# Design review: a minibinder against C757.05c

The starting design was an 89-residue minibinder with no reliably predicted position on its target, the peptidase M20 domain-containing protein C757.05c of *Schizosaccharomyces pombe*. Nothing was measured; all structures and outcomes here were computed.

Target sequence: GPLNFGYLSWGQHSILEQDSVQLISHQSLLPAGDNLISLHKSLVEIESLGGNEVNVSDFLKSYLESKGLTVELQRVSSNPTVRDNVYAYLGSQRNTKVVLTSHIDTVNPFLPYYIEGDKIHGRGSCDAKSSVAAQIFAMLELMSEGKVQEGDLSLLFVVGEEIDGIGMKTVANKLNADWEVAIFGEPTENKLGVGHKGNFRFDVYAHGKACHSGYPQEGFSAIEFLLRQCVKLMDTDLPKSKLLGPSTINIGTIEGGAAANILAAEAKAEVFIRVAEDIETIRDIAEDLFDTEHSEIKVIQYSPPQYLDYDIPGMDTVVLAYATDIPYLSDRKMKIYLFGPGSIREAHGPNEYVTFSQLFEGLNGYKRMVMYNLR

Starting binder sequence: DKVEIEVTYNGRTYEYYFETPEHAIRFIKMLLRRIAKRGAKEVTITVTSEDPEELERLAEEIKEALEKLGYKSVEITVEGNKVTITAKE

Computed backbone of the complex, before any changes:
Amino acid sequence: GPLNFGYLSWGQHSILEQDSVQLISHQSLLPAGDNLISLHKSLVEIESLGGNEVNVSDFLKSYLESKGLTVELQRVSSNPTVRDNVYAYLGSQRNTKVVLTSHIDTVNPFLPYYIEGDKIHGRGSCDAKSSVAAQIFAMLELMSEGKVQEGDLSLLFVVGEEIDGIGMKTVANKLNADWEVAIFGEPTENKLGVGHKGNFRFDVYAHGKACHSGYPQEGFSAIEFLLRQCVKLMDTDLPKSKLLGPSTINIGTIEGGAAANILAAEAKAEVFIRVAEDIETIRDIAEDLFDTEHSEIKVIQYSPPQYLDYDIPGMDTVVLAYATDIPYLSDRKMKIYLFGPGSIREAHGPNEYVTFSQLFEGLNGYKRMVMYNLR
Amino acid sequence: DKVEIEVTYNGRTYEYYFETPEHAIRFIKMLLRRIAKRGAKEVTITVTSEDPEELERLAEEIKEALEKLGYKSVEITVEGNKVTITAKE
Repeated sequence: GPLNFGYLSWGQHSILEQDSVQLISHQSLLPAGDNLISLHKSLVEIESLGGNEVNVSDFLKSYLESKGLTVELQRVSSNPTVRDNVYAYLGSQRNTKVVLTSHIDTVNPFLPYYIEGDKIHGRGSCDAKSSVAAQIFAMLELMSEGKVQEGDLSLLFVVGEEIDGIGMKTVANKLNADWEVAIFGEPTENKLGVGHKGNFRFDVYAHGKACHSGYPQEGFSAIEFLLRQCVKLMDTDLPKSKLLGPSTINIGTIEGGAAANILAAEAKAEVFIRVAEDIETIRDIAEDLFDTEHSEIKVIQYSPPQYLDYDIPGMDTVVLAYATDIPYLSDRKMKIYLFGPGSIREAHGPNEYVTFSQLFEGLNGYKRMVMYNLR
Repeated sequence: DKVEIEVTYNGRTYEYYFETPEHAIRFIKMLLRRIAKRGAKEVTITVTSEDPEELERLAEEIKEALEKLGYKSVEITVEGNKVTITAKE
């Protein structure tokens, strides 16, 4: 059933006795109304669709300051709306050994907060306000346990991850803070992401010379040329990665021609390669096949694969199919982890949710990852 | 028969994995031509295989490919189940 925070409002034993037990027994219980679940609720209830993040940034500044942290708002843009990243740390030491980071924007549309059974619903409840809440409470609990000090740990929350990446791009260029370890929050089902493949998307435009199909020597078929080159691409041994698996090719669309009795003067394909390794060589291959006297290539997306650290004992791992903001920091000399509550499969859909157990397991996972890296 | 190959050139290192030595050889020969065309003055290739005869054969094919591409100094170092080939212009 639903959690009862009068448990801490109340509840149980030995621990939380709200309607009875836990709340009263020793005043050692979590404060009613300020705990992982209540923070998560506050975050989810604040609409922060991409491009409209200011209210959640302002909330985080006030909340984190109330917990004794130094907070910087990093202005990303002012027009049409104010958009601020949030950077928080203990004392005055802005450079920390570890940073916990996640994004505070959500995809469209807004979905209201509600609890159903063990599920917490709402837009951003999984992606990525679950990570934001769990990261914050990981830091707060480690502080109260005396396990982190000034210079050990910081929090970084960015705008725009789901739309333009401008938040993390601004961090990379202008925040001027140094870290040895970054732990990125995204839905990984509380497993360590080992990496994700890159994306190489391009269009091919093939050009021919129309003529009656009975006299093909008088023309040049754009469709036939394009089909042959696409088959050559699909037959090419593309790089594989031991960790990320094979590069894959999808010819997503192919079109051309005017009629069955006419050689096609024009043809087009849309190609998407999921890159496991060596995007530069894959691009050379594509250009050799398609940047010719009969065709040209238009690059739409070109991002290399990302490899991550996953050296924490006893944690399960996963290869991820989705992209993150990590590449904006990938050229820095530091360890980079990816980890967070919930499943991407639920995250962008109409029924987004995270479970209570996923949130608490995520909190404990972040604490474990921080302590491992502070050793 | 699985083969791991690491290639370093122009300050960057790439790691490749192949299910068979035949796939490894086809890919690496194509890659070396592209690296040479890009003007790389030095390339280092490390091949890992659990089959010593395959490792030796792959190393010789890589050395031959590098020599045909015009690299004048091609050195091979063997360390257990790994062979490192370093080629210089």

## Step 1: p.His23Lys, p.Met30Ile

Binder His23 and Met30, both in the first helix, had no dependable contacts. The predicted affinity class for lysine and isoleucine at these positions was compromised, and the starting design stayed. The variant also lacked a settled position, so no contact explained the loss.

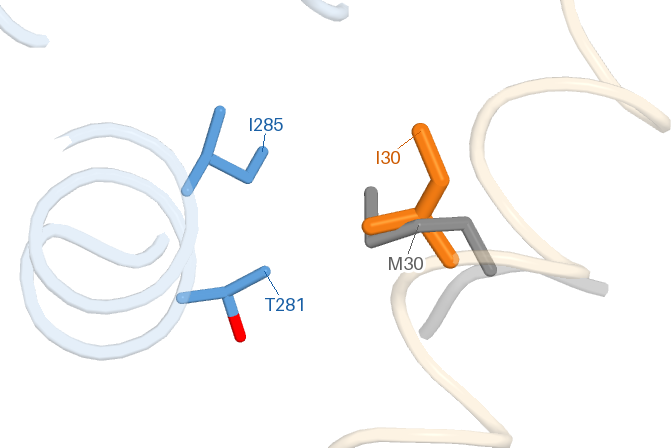
Binder p.Met30Ile with target Thr281 and Ile285, showing the old side chain in gray, the new in orange and target residues in blue. Dashes in these pictures mark polar contacts in a single prediction; the discussion ignores those that don't recur across predictions.

## Step 2: p.Phe18Trp, p.His23Ser

These edits enlarged binder Phe18 in the second strand and shrank His23, neither of which had a defined partner. Predicted affinity for the target was reduced, and both were dropped. Placement remained too uncertain to suggest why.

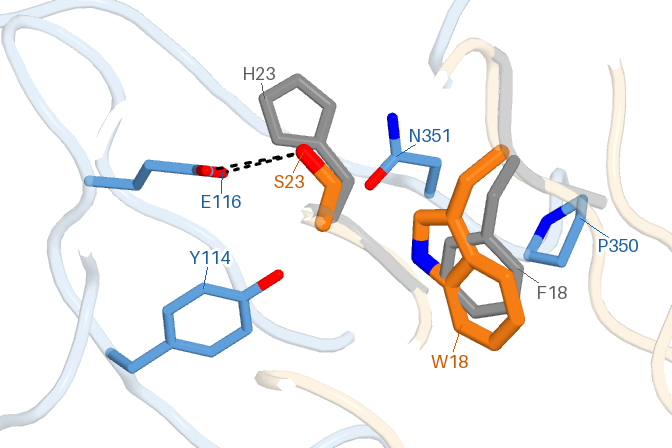
Binder p.Phe18Trp and p.His23Ser with target Tyr114, Glu116, Pro350 and Asn351, the old binder overlaid on the new pose.

## Step 3: p.His23Lys, p.Met30Phe

Lysine at 23 was paired with an aromatic ring at 30, again on the unplaced starting binder. Predicted binding went down against the best design so far, which was retained. No trustworthy interface emerged to explain it.

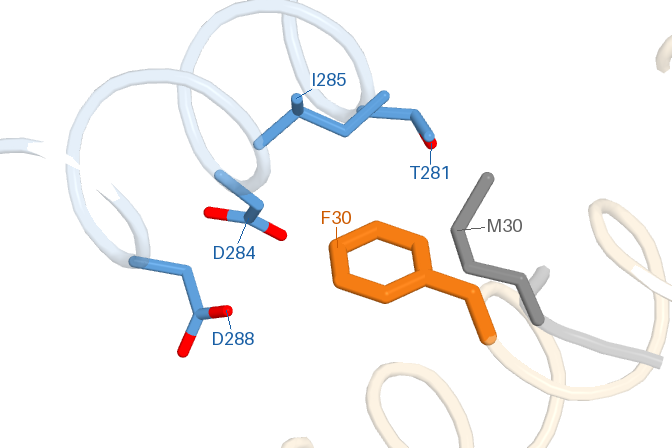
Binder p.Met30Phe with target Thr281, Asp284, Ile285 and Asp288.

## Step 4: p.Glu19Asp, p.His23Lys

Binder loop residue Glu19 was shortened and His23 became lysine; neither had an established contact. The predicted affinity class improved slightly, and both edits were carried forward.

The binder now took a defined position, with Asp19 forming a salt bridge to target Lys240 and Lys23 resting against target Asp237. Complementary charges plausibly helped, but neither edit was isolated, and Lys23 had also appeared in losing pairs.

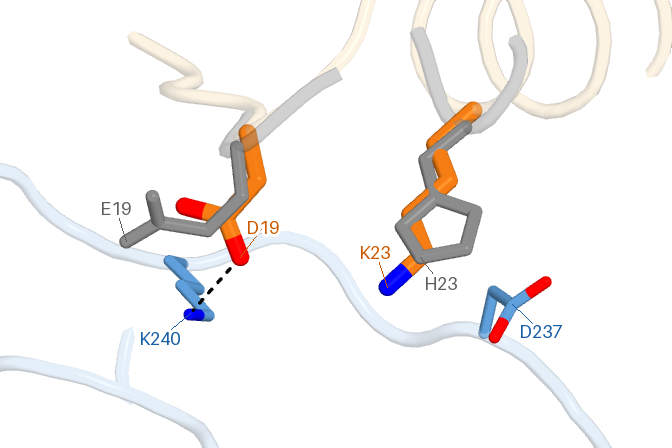
Binder p.Glu19Asp and p.His23Lys with target Asp237 and Lys240.

## Step 5: p.Asp19Glu, p.Lys23Trp

Binder Asp19, paired with target Lys240, was lengthened, while Lys23, against target Asp237, became tryptophan. Modelled affinity was reduced, and the step 4 design stood. The binder lost its defined placement, perhaps because a bulky neutral ring suited the acidic neighbor less than lysine did.

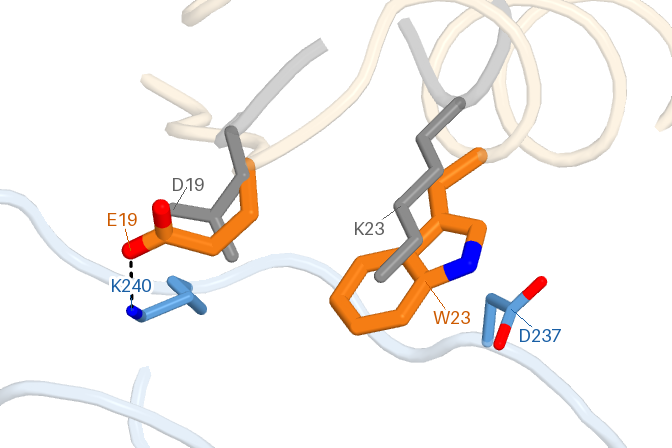
Binder p.Asp19Glu and p.Lys23Trp with target Asp237 and Lys240.

## Step 6: p.Asp19Glu, p.Glu22Arg

The binder acid facing target Lys240 was lengthened alongside a charge reversal at helix residue Glu22, which had no persistent contact. Predicted binding was slightly down against the best design so far, and the pair was set aside. Binder Glu19 kept the salt bridge and Arg22 found no partner, leaving the small decline unexplained.

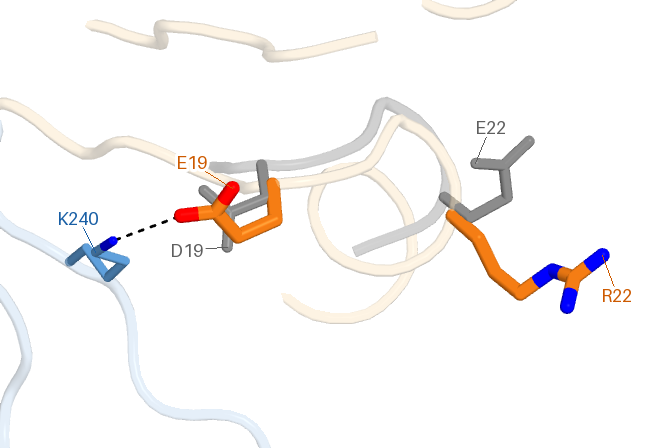
Binder p.Asp19Glu and p.Glu22Arg with target Lys240.

## Step 7: p.Asp19Glu, p.Arg34Met

The same loop edit, beside target Lys240, accompanied replacement of binder helix residue Arg34, which lay against target Asp284 and Ile285 and formed a salt bridge with Asp288. The predicted affinity class was compromised, and neither edit was kept. Placement became uncertain, possibly because methionine offered no charge to this acidic target helix.

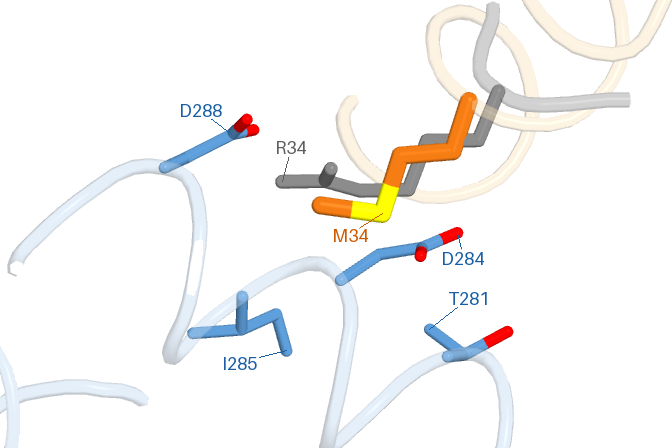
Binder p.Arg34Met with target Thr281, Asp284, Ile285 and Asp288.

## Step 8: p.Asp19Glu, p.Lys23Met, p.Met30Phe

Binder Asp19 and Lys23 had met target Lys240 and Asp237, while Met30 covered target Thr281 and Ile285. Computed affinity after these edits was reduced, and they were discarded. No reliable arrangement remained. Lost charge at 23 or crowding at 30 could have contributed.

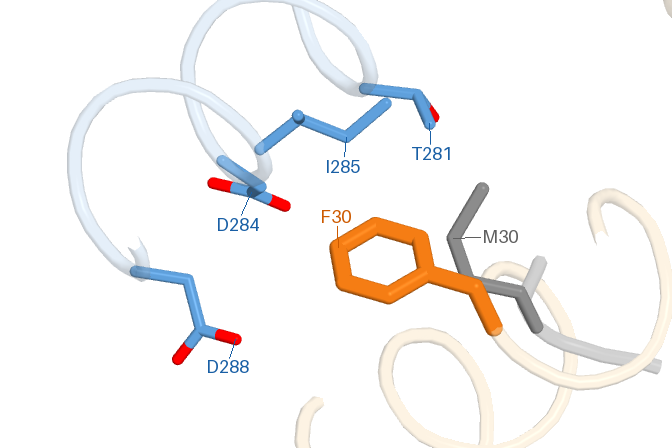
Binder p.Met30Phe with target Thr281, Asp284, Ile285 and Asp288.

## Step 9: p.Arg12Tyr, p.Asp19Glu

Binder Arg12, in the second strand, had formed a salt bridge with target Glu280, as Asp19 had with target Lys240. Predicted binding fell, so step 4 remained the best design so far. The variant had no clear position, suggesting that this early interface may have relied on the arginine's charge.

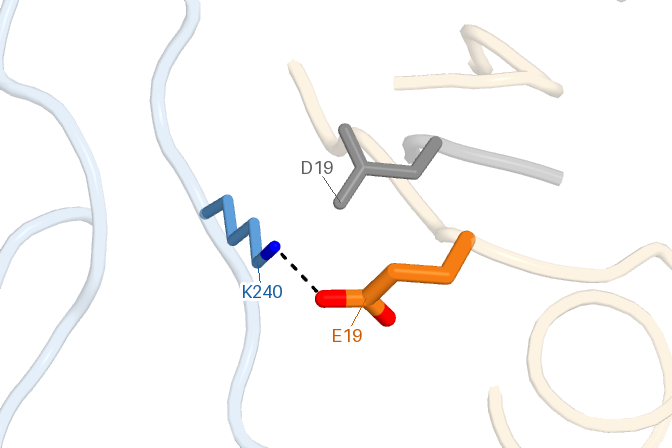
Binder p.Asp19Glu with target Lys240.

## Step 10: p.Lys2Glu, p.Asp19Glu, p.Glu22Arg, p.Arg26Trp, p.Met30Ile

Binder Lys2, in a loop, and Glu22 had no lasting contacts, while Asp19 paired with target Lys240. On the binder helix, Arg26 formed a salt bridge with target Asp237, and Met30 lay over target Thr281 and Ile285. The predicted affinity class improved greatly, and all the edits were carried forward.

The binder shifted. Its Trp26 settled against target Thr236, Ile285 and Leu289, and Ile30 against target Thr281, Asp284 and Ile285. Binder Glu2 took over the salt bridge to target Lys240, Glu19 and Thr20 made backbone hydrogen bonds to target Asp237, and Phe18 reached target Leu238. Binder Arg22 stayed free, Arg12 and Tyr14 lost target Glu280, and Tyr14 also left target Asp278.

Covering the nonpolar patch with a ring was a plausible source of the gain, though no edit was isolated. Since the edits at 19 and 22 had slightly lowered predicted binding in step 6, the benefit probably required something among the others.

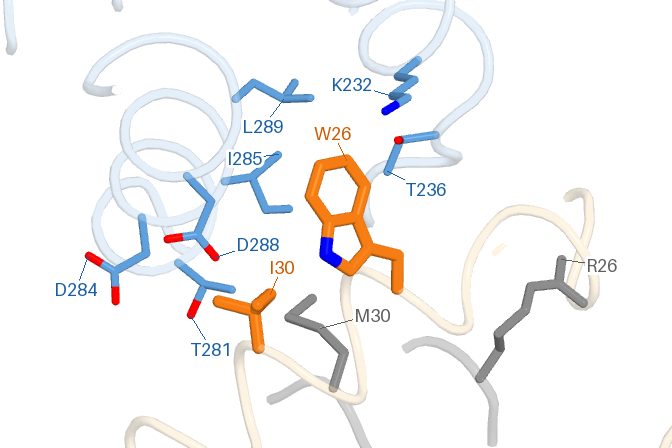
Binder p.Met30Ile and p.Arg26Trp with target Thr236, Thr281, Asp284, Ile285 and Leu289.

## Step 11: p.Tyr16Ser, p.Ala24Asn, p.Ile30Lys, p.Arg33His, p.Arg34Gln

Binder strand residue Tyr16 had touched target Pro239, Glu277 and Asp278, hydrogen bonding to the last. On the binder helix, Ala24 grazed target Asp237 and Ile30 covered the patch around target Ile285. Binder Arg33 formed a salt bridge with target Asp288, and Arg34 with target Glu280 and Asp284.

Predicted affinity after these edits was sharply reduced, and the step 10 design stood. The binder no longer docked convincingly, probably reflecting the combined cost of lost aromatic packing, lost salt bridges and a charge at a nonpolar contact.

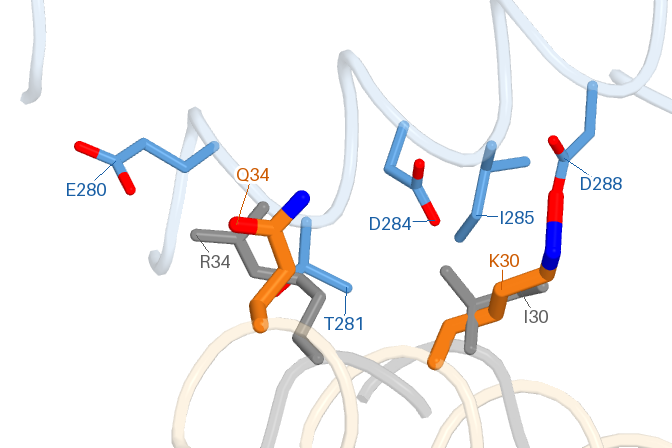
Binder p.Ile30Lys and p.Arg34Gln with target Glu280, Thr281, Asp284, Ile285 and Asp288.

## Step 12: p.Glu15Thr, p.Tyr17Glu, p.Arg34Tyr, p.Arg38Tyr

In the binder strand, Glu15 had brushed target Glu277, while Tyr17 shared a backbone hydrogen bond with target Lys240 and leaned on Lys242. Binder helix residues Arg34 and Arg38 paired with target Glu280, and Arg34 also with target Asp284. Expected binding was down against the best design so far, and the set was dropped.

The binder moved to another surface: Glu17 met target Ala32, Tyr34 met target Ser357, Phe360, Glu361 and Asn364, and Tyr38 skimmed target Asn364. Binder Thr15 had no stable partner. Removing the arginines may have spoiled the match to the acidic site.

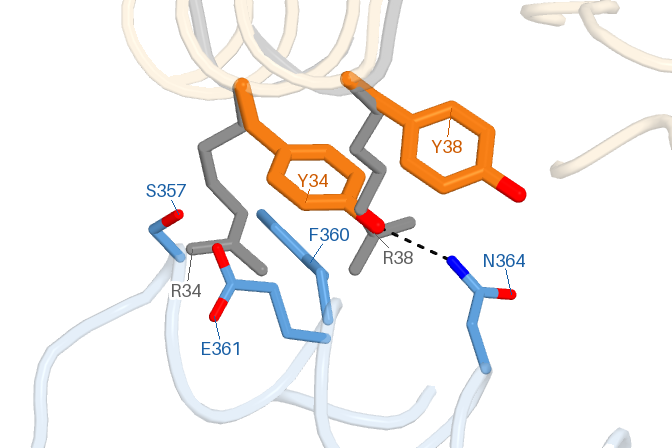
Binder p.Arg34Tyr and p.Arg38Tyr with target Ser357, Phe360, Glu361 and Asn364, the old binder overlaid on the new pose.

## Step 13: p.Arg12Glu, p.Glu15Trp, p.Ala24Ser, p.Trp26Tyr, p.Lys37Arg

Binder Trp26 had covered target Thr236, Ile285 and Leu289. Binder Glu15 and Ala24 only grazed target Glu277 and Asp237, while Arg12 and helix residue Lys37 had no regular partners. The predicted affinity class improved greatly, and the set was kept.

Binder Tyr26 preserved the packing and added a hydrogen bond to target Asp288, which Ile30 now also touched. Binder Arg34 gained a salt bridge to target Asp278 and a hydrogen bond to Thr281, but lost its packing against Asp284. The other edited residues made little or no contact. Tyrosine's hydroxyl plausibly suited the patch's polar rim, although the accompanying edits could have helped indirectly.

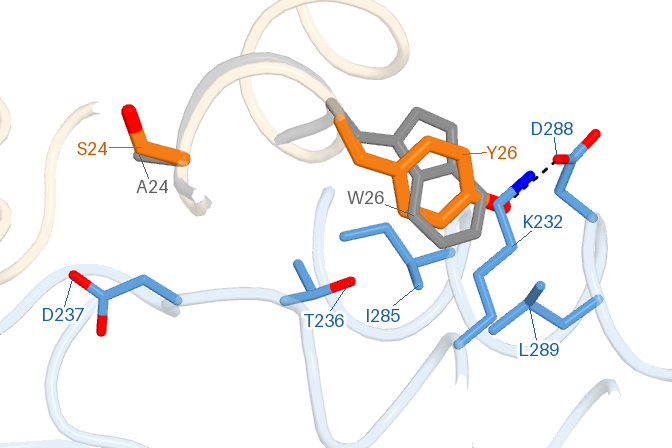
Binder p.Trp26Tyr and p.Ala24Ser with target Thr236, Asp237, Ile285, Asp288 and Leu289.

## Step 14: p.Tyr26Thr

Binder Tyr26 had spanned target Thr236, Ile285 and Leu289 and hydrogen bonded to Asp288. Predicted affinity after the change to threonine was reduced, so tyrosine stayed.

Binder Thr26 reached only target Thr236. Binder Ile30 and Arg34 lost packing against target Asp288 and Glu280, respectively, though Tyr16 gained target Glu277. This lone edit suggested that position 26 needed the reach of a large side chain.

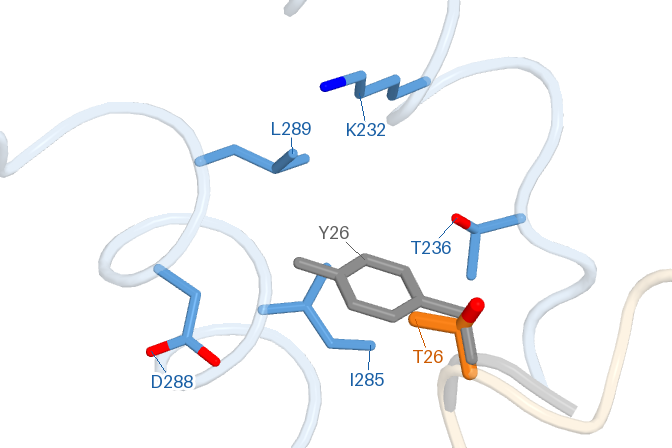
Binder p.Tyr26Thr with target Thr236, Ile285, Asp288 and Leu289.

## The resulting design

The step 13 design was best overall, with a confidently modelled interface and far better predicted binding than the start.

Final binder sequence: DEVEIEVTYNGETYWYYFETPRKSIYFIKILLRRIARRGAKEVTITVTSEDPEELERLAEEIKEALEKLGYKSVEITVEGNKVTITAKE

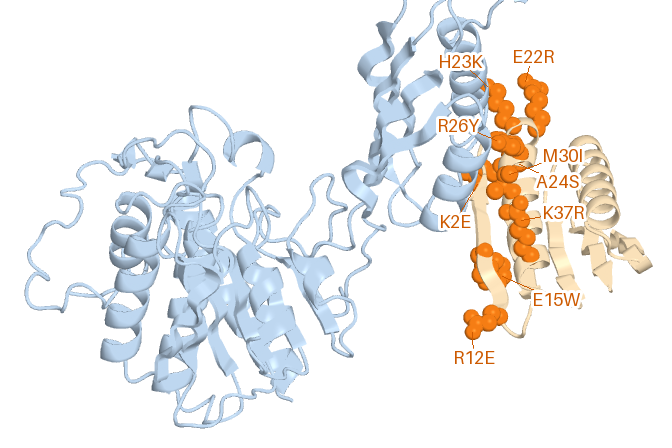
The final complex, with the target in pale blue, the binder in pale orange and side chains differing from the start as orange spheres.

## What the predictions favored

On the binder helix, the predictions favored an aromatic residue at 26, with tyrosine in the best design, and nonpolar Phe27 and Ile30 around target Ile285. Positive binder residues Arg33, Arg34 and Arg38 matched the target's acidic Asp278, Glu280, Asp284 and Asp288.

Along the target loop from Asp237 to Lys242, the favored binder offered aromatic packing from Tyr16, Tyr17 and Phe18, and backbone hydrogen bonds at 17, 19, 20 and 23. Its acids at 2 and 19 faced target Lys240, and Lys23 lay beside target Asp237.

The clearest change to avoid was shrinking binder position 26. Combined edits also argued, less directly, against phenylalanine or lysine at 30, stripping the strand's tyrosines, and neutralizing Lys23 or the arginines at 33, 34 and 38.